Shaping a minibinder against an Arthrobacter hotdog fold thioesterase

How does a small helical protein grip a surface that mixes greasy side chains with exposed backbone? This site on a hotdog fold thioesterase from Arthrobacter spans strands, a helix and loops containing glycine and proline. Its hydrocarbon invites burial, while its backbone groups need hydrogen-bond partners wherever they lose their water.

The target sequence: MTASEMRSKTLEYSPAERDVARIFSRTGLEHLQALAAGEVPGPPISSHVGLRIVSVSEGDVVMTAEPDESHYNPIGSVHGGFFATVLDSACGCAVHSTLPAGAGYTSLELKVSFLRPATADTGTVTAHGWVTKAGRNAAFVEADLRDAAGRVLATASSTCLVVGPEPSGR

The starting minibinder, 78 residues long: GRYRRFALRFYFNYMIQFAKYLEKKEDNEEMKELVEELEELKDSDFDEEFLKKIENALKKAGNEELMRYFERMKEMAR

Backbone model:
């Protein structure tokens, strides 16, 4: 295959220059609500997979993503890495939505079970992430990814490290 | 656990970011000095001498929120 037969996709994203004041001055829920409302730009990874937050409440997030041909494996279905990226985001955002201003998190583990393939014809996929336990230094979270018919494409579980002030139950 | 070193590094780097936020918010000379001291330590090995240096710097600055961050970090360092 020569370069003249290549396909291209143009991708625009907000640079990763962080506004530290916003990270520490807002709760995770407030930040994610601002993202959902379009008041702040999403992280660069969102442009790669078409991530959007549809709804968020404490410990519970719904996101959508947009698979296309550029996400294919060699056989022409959506790569497992796409599913994992979307599910990791849903898990992380669900954890983030429980955190007070000044607290942060990072993933330690992500386990994905792949249950049904997808293609670009699948269209928009929906991820639902929910915290199952918010421990002192760790959060445990689950997610599923569904097509428009509600069929489960994949499921995930994740353990996240929590840093900073103790999470508030409010 | 098998994530201990990663978790300690992540905690410490996050604490530095929080200190920088507080320094800018309060325009506090003790916080400016604290940030400089913490930055000098960020590539250090995580041993008891390292933890002592951090503790001393935090006590000098007198910030209770950062001390609470550090106490949680120490729990992970055992």
């Amino acid at each position: 295959m020569t370069a003249s037969e290549m396909r291209s996709k143009t991708l625009e994203y907000s640079p990763a220059e962080r506004d530290v004041a916003r990270i520490f001055s807002r709760t995770g829920l407030e930040h994610l609500q601002a993202l959902a409302a379009g008041e702040v730009p999403g992280p660069p990874i969102s442009s790669h997979v078409g991530l959007r937050i549809v709804s968020v409440s404490e410990g519970d997030v719904v996101m959508t993503a947009e698979p296309d041909e550029s996400h294919y494996n060699p056989i022409g279905s959506v790569h497992g890495g796409f599913f994992a990226t979307v599910l990791d985001s849903a898990c992380g955002c669900a954890v983030h939505s429980t955190l007070p201003a000044g607290a942060g998190y990072t993933s330690l583990e992500l386990k994905v079970s792949f249950l049904r393939p997808a293609t670009a014809d699948t269209g928009t996929v929906t991820a639902h992430g929910w915290v199952t336990k918010a421990g002192r230094n760790a959060a445990f979270v689950e997610a599923d990814l569904r097509d428009a018919a509600g069929r489960v494409l994949a499921t995930a579980s994740s353990t996240c490290l929590v840093v900073g002030p103790e999470p508030s139950g409010r | 656990g098998r994530y201990r070193r990663f978790a300690l590094r992540f905690y410490f780097n996050y604490m530095i970011q929080f200190a920088k936020y507080l320094e800018k918010k309060e325009d506090n000379e003790e916080m400016k000095e604290l940030v400089e001291e913490l930055e000098e330590l960020k590539d250090s090995d995580f041993d008891e001498e390292f933890l002592k240096k951090i503790e001393n710097a935090l006590k000098k600055a007198g910030n209770e929120e950062l001390m609470r961050y550090f106490e949680r970090m120490k729990e992970m360092a055992r």

The binder's first helix lays F6, A7, F10 and Y11 against the target's strands, while Y14, F18 and Y21 meet target F24. Its fourth helix brings Y69 and R72 to the target's loops. Each round changes the parent, meaning the best design so far. All structures and binding effects here are computed predictions, and none is an experimental measurement.

1. Q: What does A7K+Q17V do in the first helix?

A: It ranks far worse than the parent. A7 rests against target L161, while Q17 only grazes target V20 and F24. The variant has no reliable modelled pose, so its contacts are unknown. A long, charged lysine plausibly fits badly against the leucine, but the two changes cannot be separated.

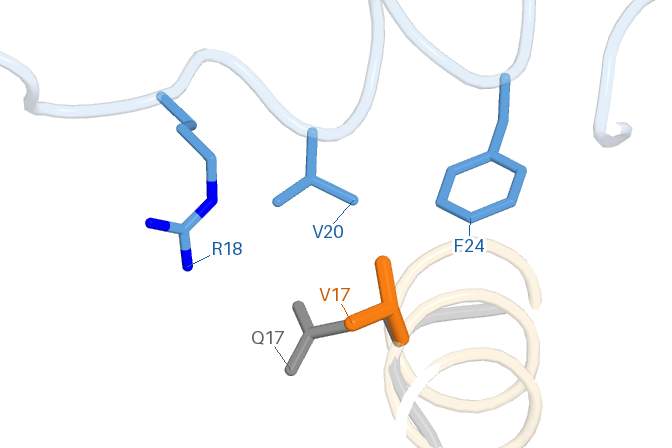
Q17V laid onto the parent's pose, with the old side chain gray, the new one orange, and target R18, V20 and F24 blue. Only one of the repeated predictions is pictured each time, with dashes for its possible hydrogen bonds; some don't hold up in repeat predictions, and the text doesn't count them.

2. Q: How does Y14N+Y69F fare?

A: The predicted effect is strongly negative, and no dependable pose emerges. In the parent, Y14 lies among target F24, G102, A103, G104 and V163, hydrogen-bonding to the backbone of A103 and G104. Y69 bonds to the backbone of target G102. Asparagine gives up a broad ring and phenylalanine a hydroxyl, and either loss could matter.

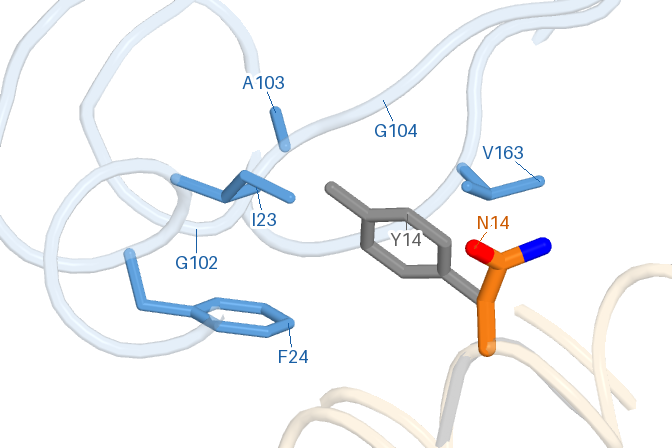
Y14N laid onto the parent's pose, near target I23, F24, G102, A103, G104 and V163.

3. Q: What happens with F10M?

A: It ranks about the same, so the parent stays. From the first helix, F10 covers target Y105, T106, L161 and V163. Methionine keeps only T106 and L161, a smaller hydrophobic footprint that apparently suffices in this parent.

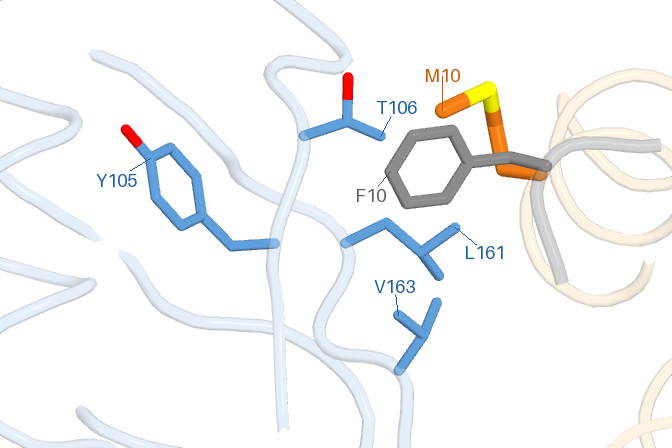
F10M beside target Y105, T106, L161 and V163.

4. Q: What is the effect of Y14I?

A: The design ranks far worse and cannot be placed on the target with confidence. Isoleucine is hydrophobic, but it lacks tyrosine's reach, flat face and hydrogen-bonding group. This suggests that greasiness alone is not enough between target F24 and G104.

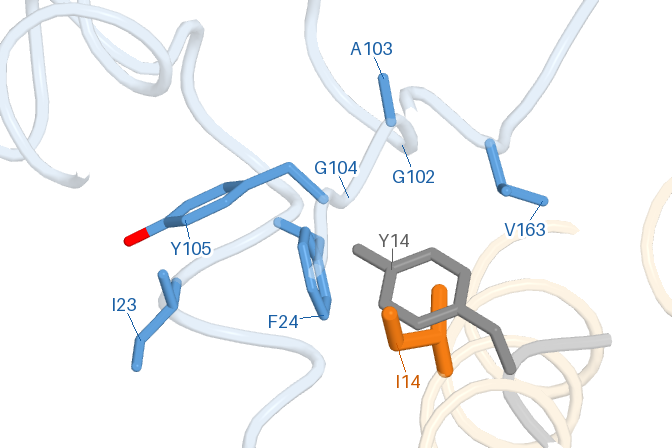
Y14I among target I23, F24, G102 through Y105, and V163.

5. Q: And Y14W?

A: This ranks better and becomes the parent. Tryptophan keeps the packing against target F24, A103, G104 and V163 and extends it to I23. Its backbone hydrogen bond goes to target G102 instead of A103 and G104. A larger ring that still carries a donor seems to suit this partly greasy, partly polar spot. Binder K24 also gains a salt bridge with target D19.

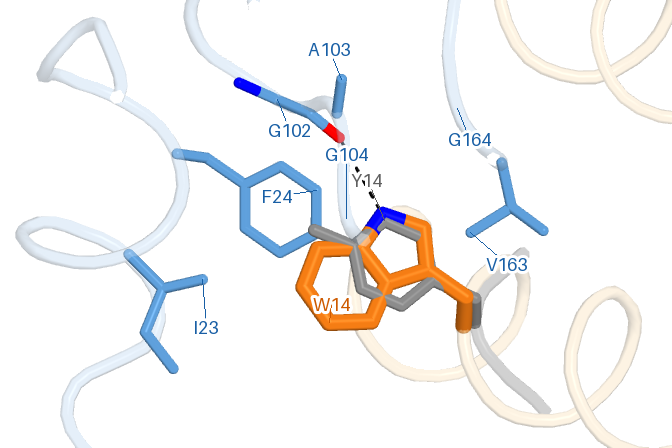
Y14W among target I23, F24, G102, A103, G104 and V163.

6. Q: What does E65M+Y69S do in the fourth helix?

A: Its predicted effect is negative. M65 reaches target P165, where glutamate had no stable contact. S69 still touches target G164 but loses tyrosine's contact with P165 and its bond to the G102 backbone. Elsewhere, binder W14, Y21 and K24 lose target I23, V20 and D19, respectively. The first helix may sit differently, though neither change can be blamed alone.

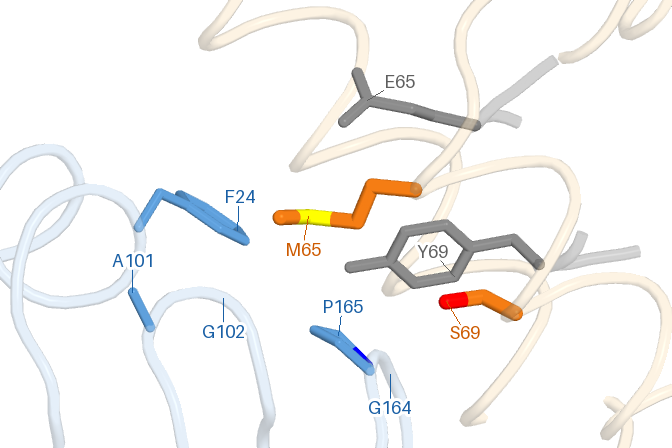
E65M+Y69S near target F24, A101, G102, G164 and P165.

7. Q: How does Y11A+Y69S compare?

A: It ranks better, and both changes carry forward. Binder positions 11 and 69 give up hydrogen bonds to the backbone of target G164 and G102, respectively. Yet A11 still touches target V163, and S69 meets G164 and P165. Binder F18 gains target G102 and P165, and Y21 gains target S25. The K24 salt bridge disappears, as does a close approach between the positive charges of binder R72 and target R136. Smaller side chains may let the helices settle more comfortably. Since Y69S also appears in round 6, its company evidently matters.

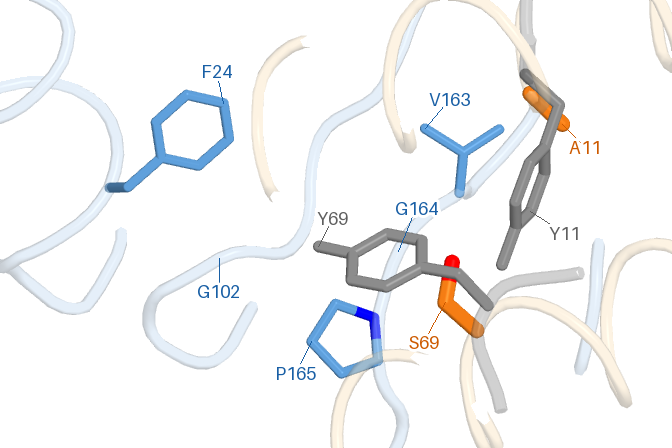
Y11A+Y69S near target F24, G102, V163, G164 and P165.

8. Q: What comes of E71Y?

A: The predicted effect is neutral, and the parent is kept. Glutamate and tyrosine both merely brush target R136 from the fourth helix, which probably explains why trading a charge for a ring matters so little.

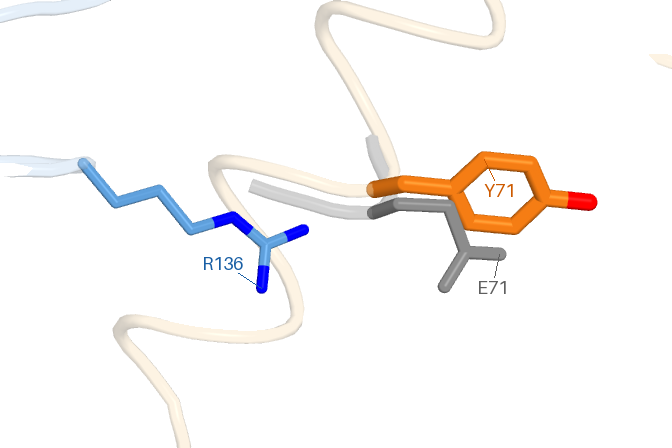
E71Y beside target R136.

9. Q: What does F10Y do?

A: It ranks level with the parent and is not adopted. Tyrosine preserves the packing on target Y105, T106, L161 and V163 and adds a hydrogen bond to the Y105 backbone. Meanwhile, binder R72 loses its bond to the backbone of target V163, so gain and loss may cancel.

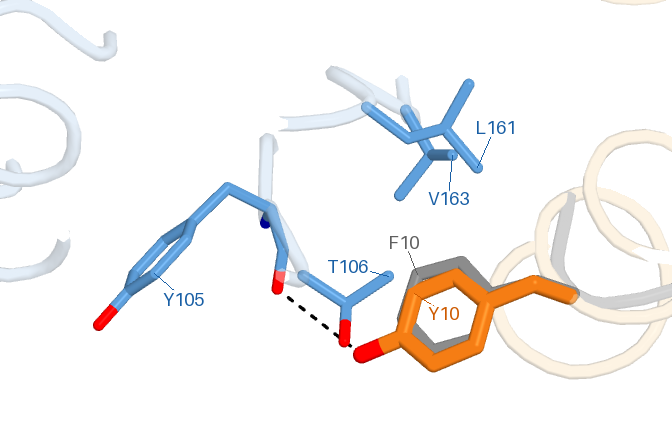
F10Y beside target Y105, T106, L161 and V163.

10. Q: How does E65D+E75I turn out?

A: The ranking is essentially unchanged, so both glutamates stay. Position 65 only skims target P165 with either acid. I75 still leans on target R136 but cannot form the salt bridge that E75 makes, and binder Y21 loses target S25. That bridge appears dispensable, perhaps because water competes for the charges.

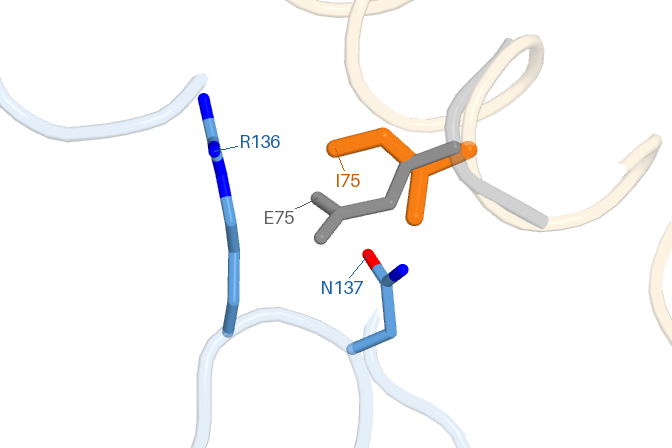
E75I beside target R136 and N137.

11. Q: What does F10M do in the current parent?

A: Here it ranks worse. Methionine holds only target T106, giving up Y105, L161 and V163. Binder A11 also loses target V163, and R72 shifts a backbone bond from target V163 to P165. In round 3, methionine still reached L161. With the neighbouring Y11 now trimmed to alanine, the interface may depend more on the ring at position 10.

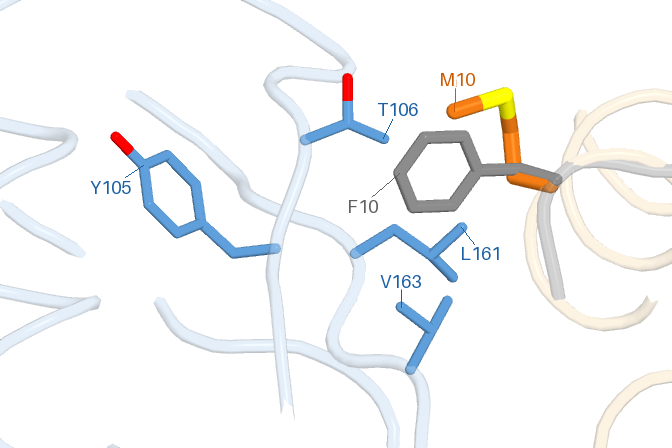
F10M with target Y105, T106, L161 and V163.

12. Q: What about M76H?

A: The predicted effect is neutral, and M76 stays. Histidine contacts the same target residues, N137 and L161, from the fourth helix. Binder E75 trades packing on target R136 for N137, and Y21 loses target S25. A spot between an amide and a leucine seems able to take either side chain.

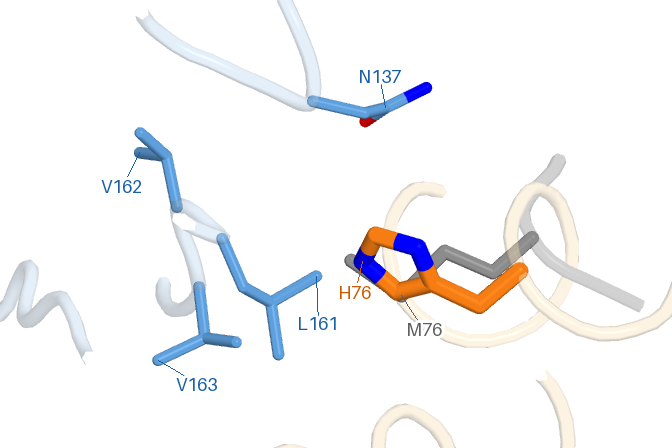
M76H near target N137, L161, V162 and V163.

13. Q: How does F18L+E65M fare?

A: The predicted effect is positive, making this the new parent. L18 keeps target F24 and P165 while letting go of G102. M65 lies against target P165, which glutamate hardly reached, and binder R72 moves a backbone bond from target V163 to P165. Surrounding the proline ring with hydrocarbon from both helices is a plausible benefit. Neither change is tested alone, however, and E65M is also part of the losing pair in round 6.

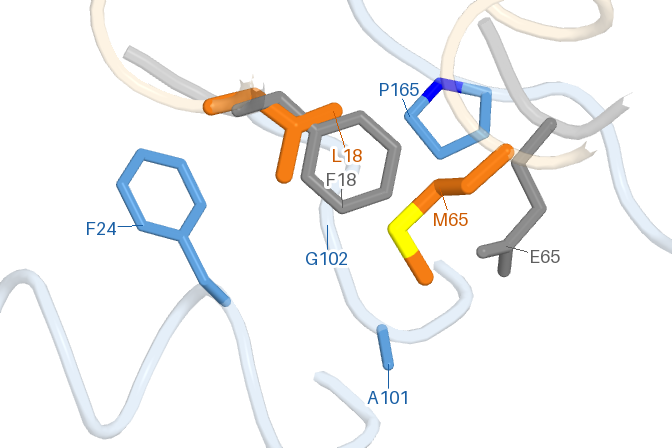
F18L+E65M near target F24, A101, G102 and P165.

14. Q: What does G1D do?

A: It ranks about the same and is left behind. Neither glycine nor aspartate makes a lasting target contact from the binder's opening loop, so the added charge has no evident partner.

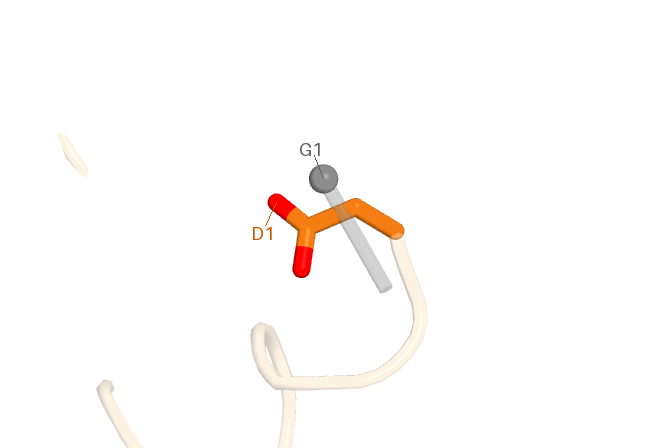
G1D, with no target residue near enough to draw.

15. Q: What follows from Y21I+R72W?

A: The design ranks far worse. Binder Y21 spans target A21, F24 and S25, whereas isoleucine reaches only A21. R72 hydrogen-bonds to the backbone of target R136, G164 and P165. Tryptophan packs broadly there and bonds to target N137, but loses those backbone bonds. Binder W14 also loses target I23, while Q17 and L18 lose target F24. Both helices seem to give up useful interactions, and either change could be responsible.

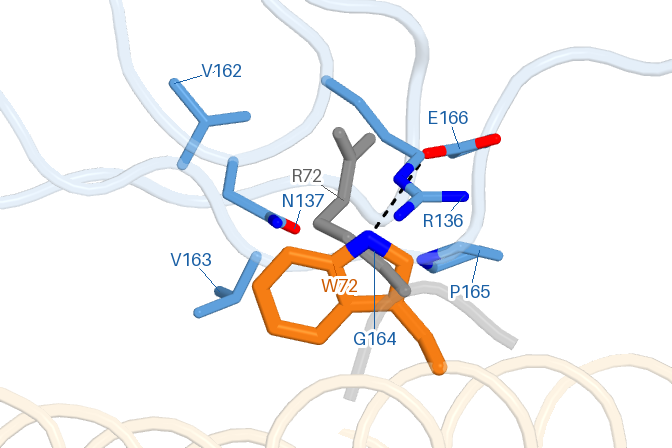
R72W among target R136, N137 and V162 through E166.

16. Q: What is the effect of Q17S+A77M?

A: The predicted effect is neutral, so the parent stands. Serine touches target F24 as glutamine does, and position 77 has no consistent target contact with either side chain. Binder M65 gains target A101 and R68 gains a backbone-to-backbone bond with target E166, while M76 loses target V163. These shifts bring no clear net benefit.

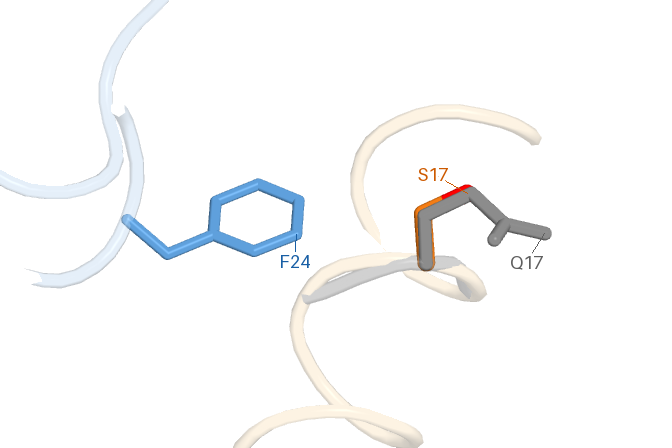
Q17S beside target F24.

The best design overall comes from round 13. It carries Y11A+Y14W+F18L+E65M+Y69S, ranks far better than the start and has a confidently predicted interface.

Its sequence: GRYRRFALRFAFNWMIQLAKYLEKKEDNEEMKELVEELEELKDSDFDEEFLKKIENALKKAGNEMLMRSFERMKEMAR

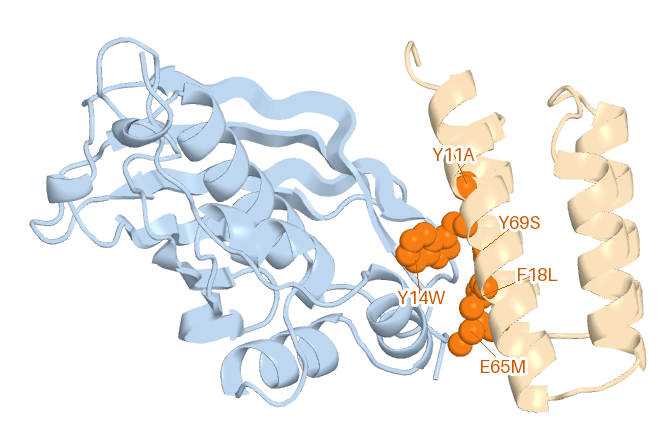
The final complex, with the target pale blue, the binder pale orange and the side chains that differ from the start as orange spheres.

So what does this target want? The predictions favor aromatic anchors along the binder's first helix. Position 14 is the clearest case: tryptophan, which covers target I23, F24 and V163 while bonding to backbone, outranks tyrosine, and isoleucine falls far behind. At position 10, phenylalanine or tyrosine covers the strands around target T106 and L161, whereas methionine is tolerated only in the starting background.

Around these anchors, the predictions favor small residues at 11 and 69 together, and leucine at 18 paired with methionine at 65 against target P165. They also favor keeping Y21 on the target's helix and R72 as a donor to loop backbone, although those two are only changed jointly. Binder R2, Y3 and F6 hold the patch at target T106, L108 and E109, but their importance is untested.

The predictions argue against shrinking position 14, and against the pairs A7K+Q17V and Y21I+R72W. The changes tried at binder positions 1, 71, 75, 76 and 77 make little difference. Overall, the modelled preference is for well-fitted hydrophobic packing, with hydrogen-bond donors placed where the target exposes its backbone.